User: Here is a 65-residue minibinder and its target, a MoaD/ThiS family protein from a Candidatus Bathyarchaeota archaeon.

Target: MIRLAYETVLMRYSLISPLFSYCYGVCTLQVSIRFFTSLRELIGKKEETLAFPQGASVTVDMVLSSLVKLYGKPFVEYIYNHKTGEVKGFLQLLVNGKSIATLSGLKTELATGDVLAILPPVGGG

Starting design: PLSEEEKKLIRELYNFLKKKYEAEDVYNVYKQMIAADNLEDALDIALSIYPKEFEDFFKRLEAQQ

Structure prediction before any mutation:
Amino acid sequence: MIRLAYETVLMRYSLISPLFSYCYGVCTLQVSIRFFTSLRELIGKKEETLAFPQGASVTVDMVLSSLVKLYGKPFVEYIYNHKTGEVKGFLQLLVNGKSIATLSGLKTELATGDVLAILPPVGGG
Amino acid sequence: PLSEEEKKLIRELYNFLKKKYEAEDVYNVYKQMIAADNLEDALDIALSIYPKEFEDFFKRLEAQQ
Repeated sequence: MIRLAYETVLMRYSLISPLFSYCYGVCTLQVSIRFFTSLRELIGKKEETLAFPQGASVTVDMVLSSLVKLYGKPFVEYIYNHKTGEVKGFLQLLVNGKSIATLSGLKTELATGDVLAILPPVGGG
Repeated sequence: PLSEEEKKLIRELYNFLKKKYEAEDVYNVYKQMIAADNLEDALDIALSIYPKEFEDFFKRLEAQQ
């Protein structure tokens, strides 16, 4: 079971990630977003792919704004503190596995093939 | 629910990822993995965020046979 599980996951990785980056990076800037736990339930999807004009400067806050357009008020209420308008402090945003807090925050730039992961809190609290 | 053997594999992957990434970031990913309903979903989380390191880990695991 462990071998079959990781072979299944590796097969999905091989089919998706390298082909997208290689074939279409010249024509559009494409970014992947991964959703987890309660955010995945809210959205109804594990992931989203967004395309931007080639040569655009794309930042994390621009990606979040695009997701707001796609998913509307429930997404806004989940992500942003309605009093401050800022992204909720307990959400963790990772670009290619690194917290944006160690990069440029919401102004962190994204390139084709980059992955934005949105991690809500997990556990008993 | 994850078995103890599956949790052991996830902890091994977590320790491997900590060698290359900030421990706090990897721990937050680990918490997501342990909360998953099954091993496939747990491994998909790590693959989604750390695809190269995921591949390296499992290639090493296969080579130990």

How does the design sit?

Model: Binder helix 2 lies against target Gln92, Leu94, Leu119 and Val122. Helix 3 reaches target Phe36 and, with helix 4, covers the target's helical stretch from Ile2 to Tyr13. Every structure and binding effect here is computed, not measured. The best design so far serves as the reference for each candidate.

User: What do p.Tyr21Phe, p.Gln32His and p.Asp44Glu do?

Model: Binder Tyr21 rests on target Lys98, Gln32 contacts target Leu119, Val122 and the Pro120 backbone, and Asp44 pairs with target Arg12. The candidate ranks better and becomes the reference. Phe21 keeps its contact, His32 adds packing on Pro120, and Glu44 also reaches target Lys46, which binder Asp41 releases. Any of these could contribute.

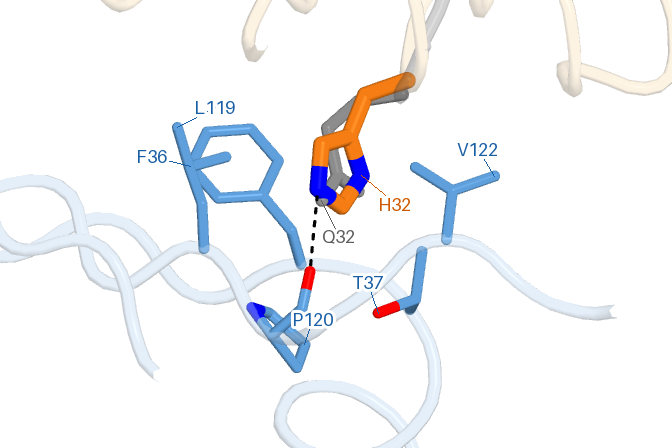
p.Gln32His near target Leu119, Pro120 and Val122, with the old side chain gray, the new one orange and target residues blue. Throughout, dashed lines are the polar contacts of just the one model drawn; the description keeps to bonds found in a majority of the models.

User: And p.Phe21Asp, p.Asp25Tyr and p.Glu40Leu?

Model: Besides Phe21's contact, these involve Asp25, which touches target Leu94 and hydrogen-bonds to the Ser99 backbone, and Glu40, which meets target Ala5, Thr8 and Arg12. Predicted affinity is far lower, with no reliable pose. Removing those polar interactions may be costly.

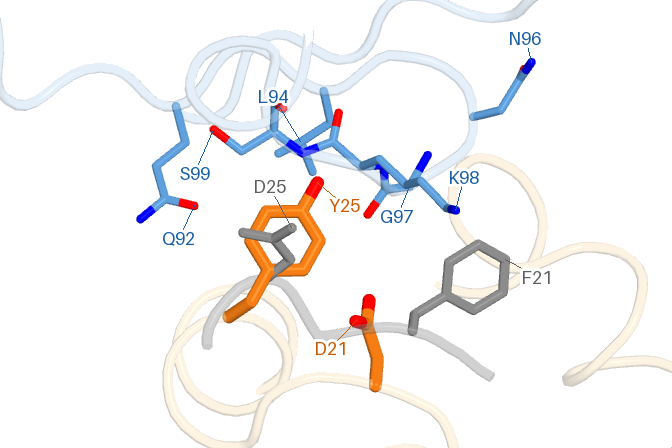
p.Asp25Tyr and p.Phe21Asp near target Leu94, Lys98 and Ser99.

User: What about p.Glu5Ser, p.Phe21Glu and p.Lys31Arg?

Model: Glu5 and Lys31 only graze target Ile2 and Val122 respectively, while Phe21 lies on target Lys98. This is a much poorer predicted binder. Ser5 loses contact, although Glu21 forms a salt bridge with Lys98 and Arg31 bonds to the Val122 backbone. A ring may suit the lysine's hydrocarbon stem better than an acid does.

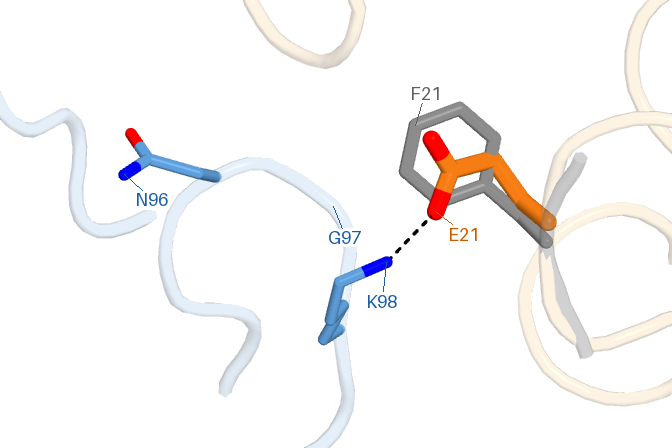
p.Phe21Glu beside target Lys98.

User: How do p.Val29Asn, p.Leu47Glu and p.Phe54Leu fare?

Model: Val29 brushes target Leu94 and Leu119, Leu47 packs against target Val9 and Tyr13, and Phe54 meets target Tyr6. The candidate ranks far worse and cannot be placed confidently. Polar groups are plausibly unwelcome on these hydrophobic surfaces.

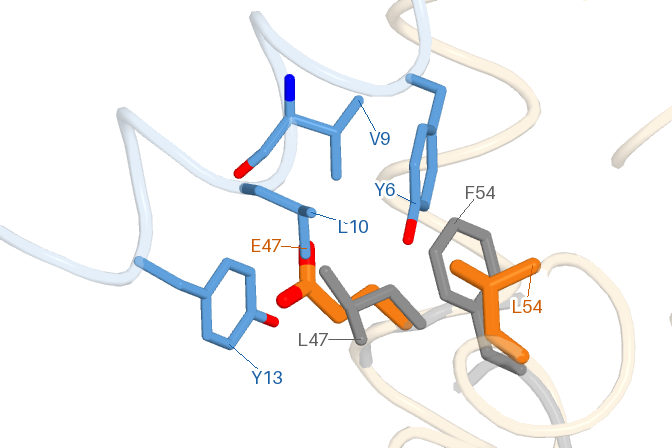
p.Leu47Glu and p.Phe54Leu laid onto the earlier design's pose, near target Tyr6, Val9 and Tyr13.

User: Suppose we take p.Lys31Tyr, p.His32Ile and p.Glu40Trp.

Model: Lys31 skims target Val122, His32 packs there and bonds to the target's Pro120 backbone, and Glu40 pairs with target Arg12. The set is expected to hurt badly, and the pose is uncertain. Isoleucine's side chain cannot hydrogen-bond, though the added rings could also be responsible.

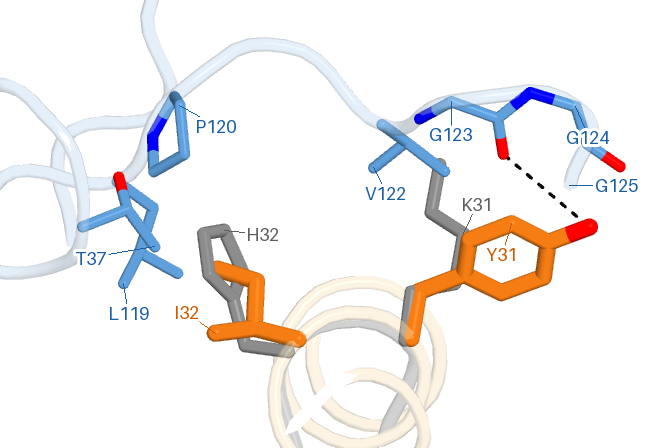
p.His32Ile and p.Lys31Tyr near target Pro120 and Val122.

User: What does p.Asn28Ala do alone?

Model: Asn28 hydrogen-bonds to target Gln92. Predicted affinity is higher with alanine, giving a new reference. Ala28 only lightly touches target Gln92 and Leu119, so contacts do not explain the gain. Alanine's preference for helices might.

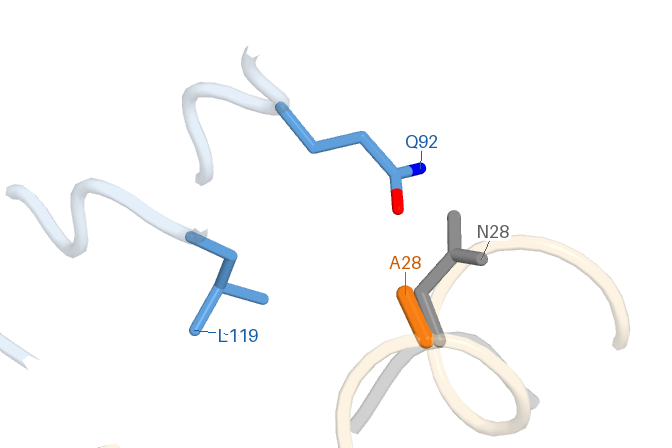
p.Asn28Ala beside target Gln92 and Leu119.

User: How about p.Glu24Gln, p.Ile45Val and p.Phe58Thr?

Model: Glu24 grazes target Gln92, Ile45 sits on target Phe36, and Phe58 on target Tyr6. This is a better predicted binder, and all three mutations carry forward. Gln24 makes no lasting contact, Val45 retains Phe36, and Thr58 adds target Leu10. Binder Ile49 gains target Leu119, while Phe54 leaves Tyr6. Smaller side chains may let the helices settle differently.

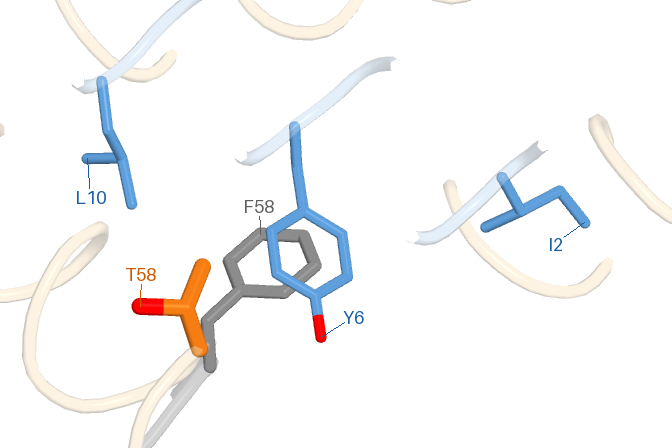
p.Phe58Thr near target Tyr6 and Leu10.

User: And p.Ala28Gln, p.Glu44Val and p.Thr58Ser?

Model: Ala28 lies near target Gln92, Glu44 pairs with target Lys46, and Thr58 covers target Tyr6 and Leu10. The candidate ranks much worse. Gln28 packs against Gln92, but Val44 and Ser58 both disengage, so the lost salt bridge and packing are likely causes.

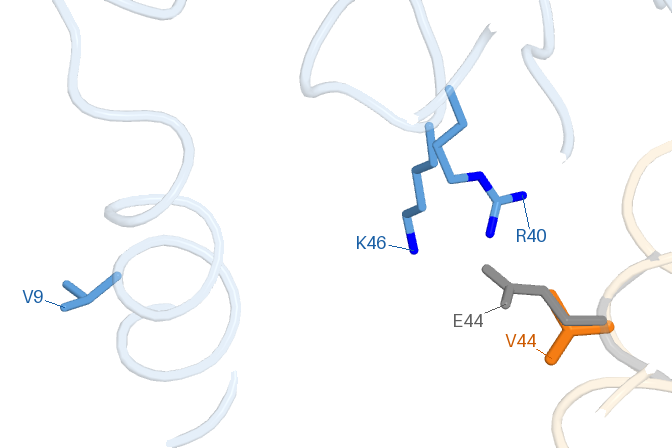
p.Glu44Val near target Arg40 and Lys46.

User: What if p.Ala28Gln comes with p.Val45Glu and p.Thr58Asp?

Model: Ala28 and Thr58 start as just described, and Val45 rests on target Phe36. Predicted affinity drops sharply. Gln28 again meets target Gln92, the acids keep the old packing partners, and Glu45 pairs with target Arg40. Burying charge against hydrophobic residues may outweigh that bridge, though Gln28 is also suspect.

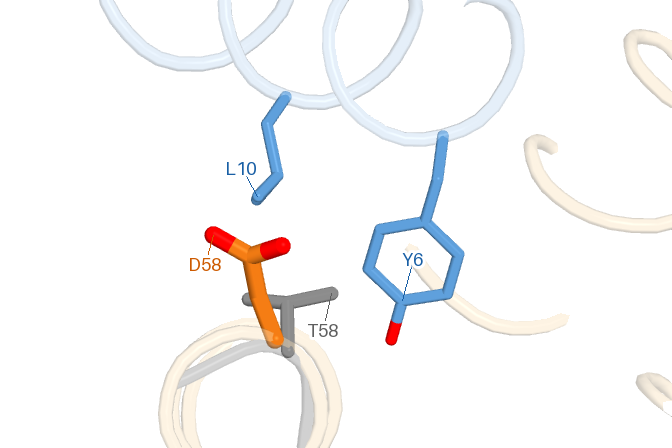
p.Thr58Asp against target Tyr6 and Leu10.

User: What happens with p.Asp25Thr, p.His32Tyr and p.Gln65Trp?

Model: Asp25 bonds to the target's Ser99 backbone, His32 nestles among target Thr37, Leu119, Pro120 and Val122, and Gln65 bonds to target Arg3. The result is a far poorer predicted binder. Tyr32 keeps those contacts and adds target Phe36, but Thr25 and Trp65 lose their hydrogen bonds, which may matter more.

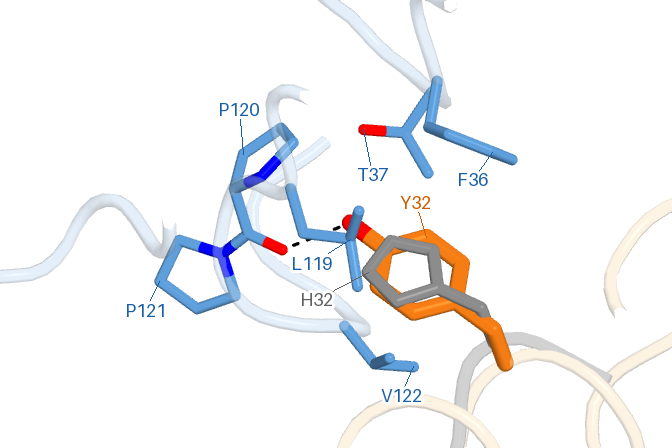
p.His32Tyr among target Phe36, Thr37, Leu119, Pro120 and Val122.

User: And p.Val29Leu by itself?

Model: Val29 only skims target Leu94 and Leu119, yet the mutation is expected to hurt greatly. Leu29 holds no stable target contact, while binder Ile49 gains Leu94. The contacts explain little, but leucine may disturb the binder's own packing.

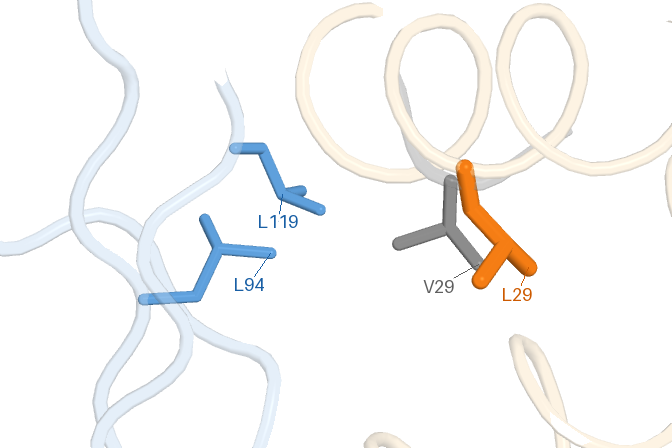
p.Val29Leu near target Leu94 and Leu119.

User: What about p.Tyr50Gln?

Model: Tyr50, in a binder loop, lies on target Gly97 and hydrogen-bonds to its backbone. The candidate ranks far worse, with no dependable pose. Glycine leaves the backbone exposed to a flat ring, a fit that flexible glutamine probably cannot reproduce.

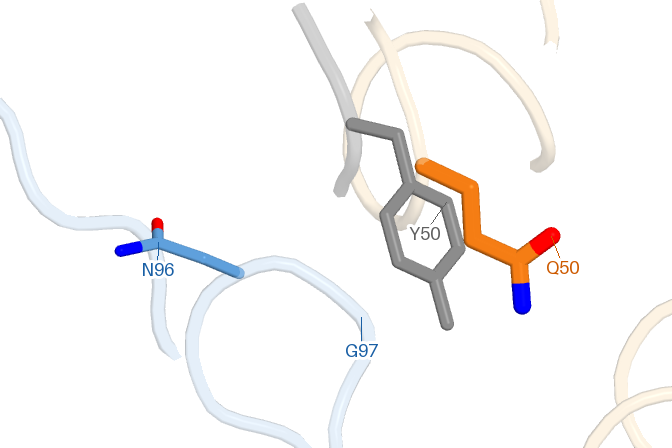
p.Tyr50Gln beside target Asn96 and Gly97.

User: How do p.Ala35Gly, p.Val45Ser and p.Pro51Leu compare?

Model: Ala35 brushes target Val122, Val45 contacts target Phe36, and Pro51 has no regular partner. Predicted affinity is much lower, and the placement is unclear. Serine offers Phe36 less hydrophobic surface, and the other mutations could unsettle the helices.

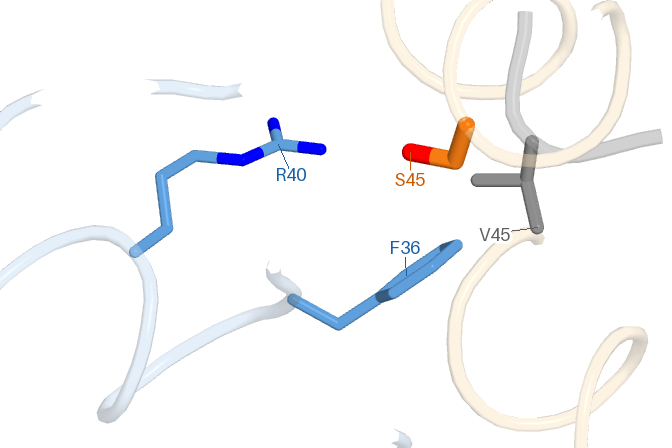
p.Val45Ser near target Phe36 and Arg40.

User: And p.His32Asp, p.Leu47Ala and p.Phe54Ala?

Model: His32 occupies the site around target Pro120, Leu47 covers target Val9 and Tyr13, and Phe54 now touches target Leu10. These are expected to hurt severely, and no convincing pose emerges. Shrinking all three probably removes too much packing.

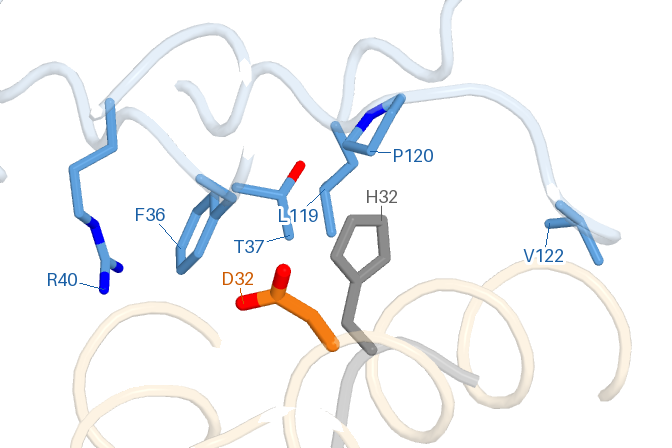
p.His32Asp near target Thr37, Leu119, Pro120 and Val122.

User: What do p.Leu47Phe, p.Thr58Met and p.Leu61Lys do?

Model: Leu47 meets target Val9 and Tyr13, Thr58 meets target Tyr6 and Leu10, and Leu61 also touches Tyr6. The candidate ranks about level, so the reference stays. Phe47 adds Leu10, Met58 trades Leu10 for target Ile2, and Lys61 moves to Ile2. This face seems to tolerate rearranged packing.

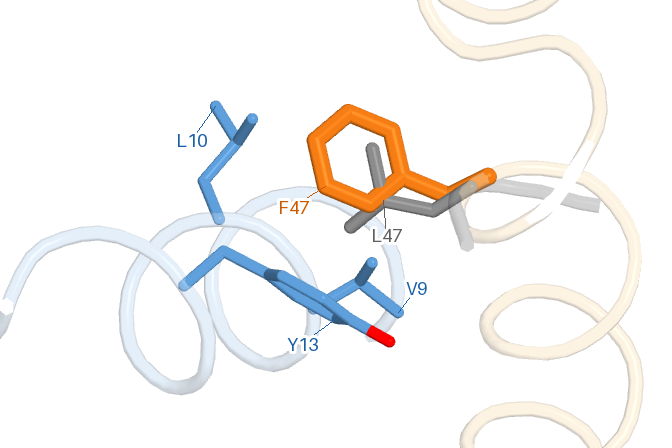
p.Leu47Phe against target Val9, Leu10 and Tyr13.

User: And p.Leu47Phe with p.Lys19Glu and p.His32Asn?

Model: Leu47 starts on target Val9 and Tyr13, Lys19 has no steady partner, and His32 bonds to the target's Pro120 backbone. The candidate is a much poorer predicted binder. Glu19 stays unengaged, Phe47 swaps Tyr13 for target Leu10, and Asn32 bonds to target Thr37 but loses Pro120. Since Phe47 is tolerated in another combination, Asn32 is a likely, though unproven, cause.

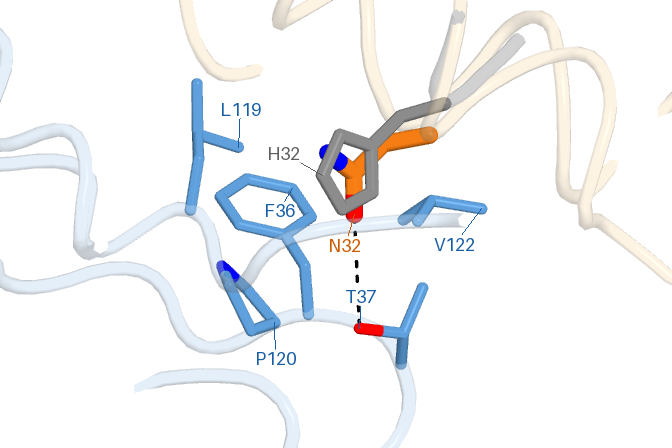
p.His32Asn near target Thr37 and Pro120.

User: Which design is best overall, and what does this target want?

Model: The best carries p.Tyr21Phe, p.Glu24Gln, p.Asn28Ala, p.Gln32His, p.Asp44Glu, p.Ile45Val and p.Phe58Thr. It ranks far better than the start, with a confidently predicted interface.

Final design: PLSEEEKKLIRELYNFLKKKFEAQDVYAVYKHMIAADNLEDALEVALSIYPKEFEDFTKRLEAQQ

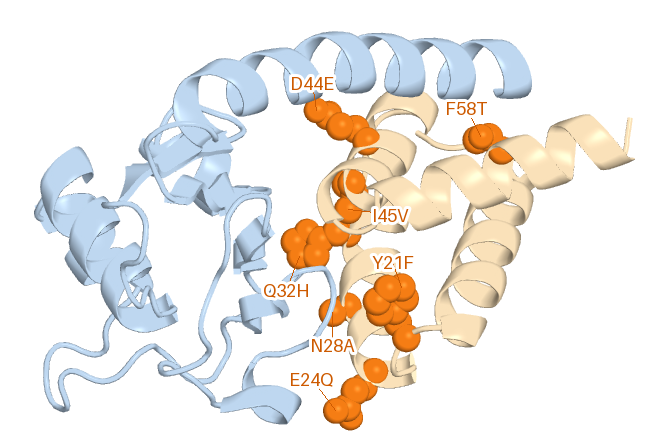
The final complex, with the target pale blue, the binder pale orange and side chains that differ from the start as orange spheres.

The predictions favor binder Tyr50 on target Gly97, a small Ala28, and valine over leucine at 29, each supported by a single mutation.

Evidence from combined mutations is less certain. It favors His32 at target Pro120, an aromatic residue at 21 against target Lys98, Asp25 at the target's Ser99 backbone, and Glu44 facing target Lys46. It also favors hydrophobic packing from binder 45 on target Phe36, and from 47, 54 and 58 along target Tyr6, Val9, Leu10 and Tyr13, with threonine sufficient at 58.

The predictions argue against placing acids on these packing sites, even for a new salt bridge, against trimming them to alanine or serine, and against giving up hydrogen bonds to the target's backbone.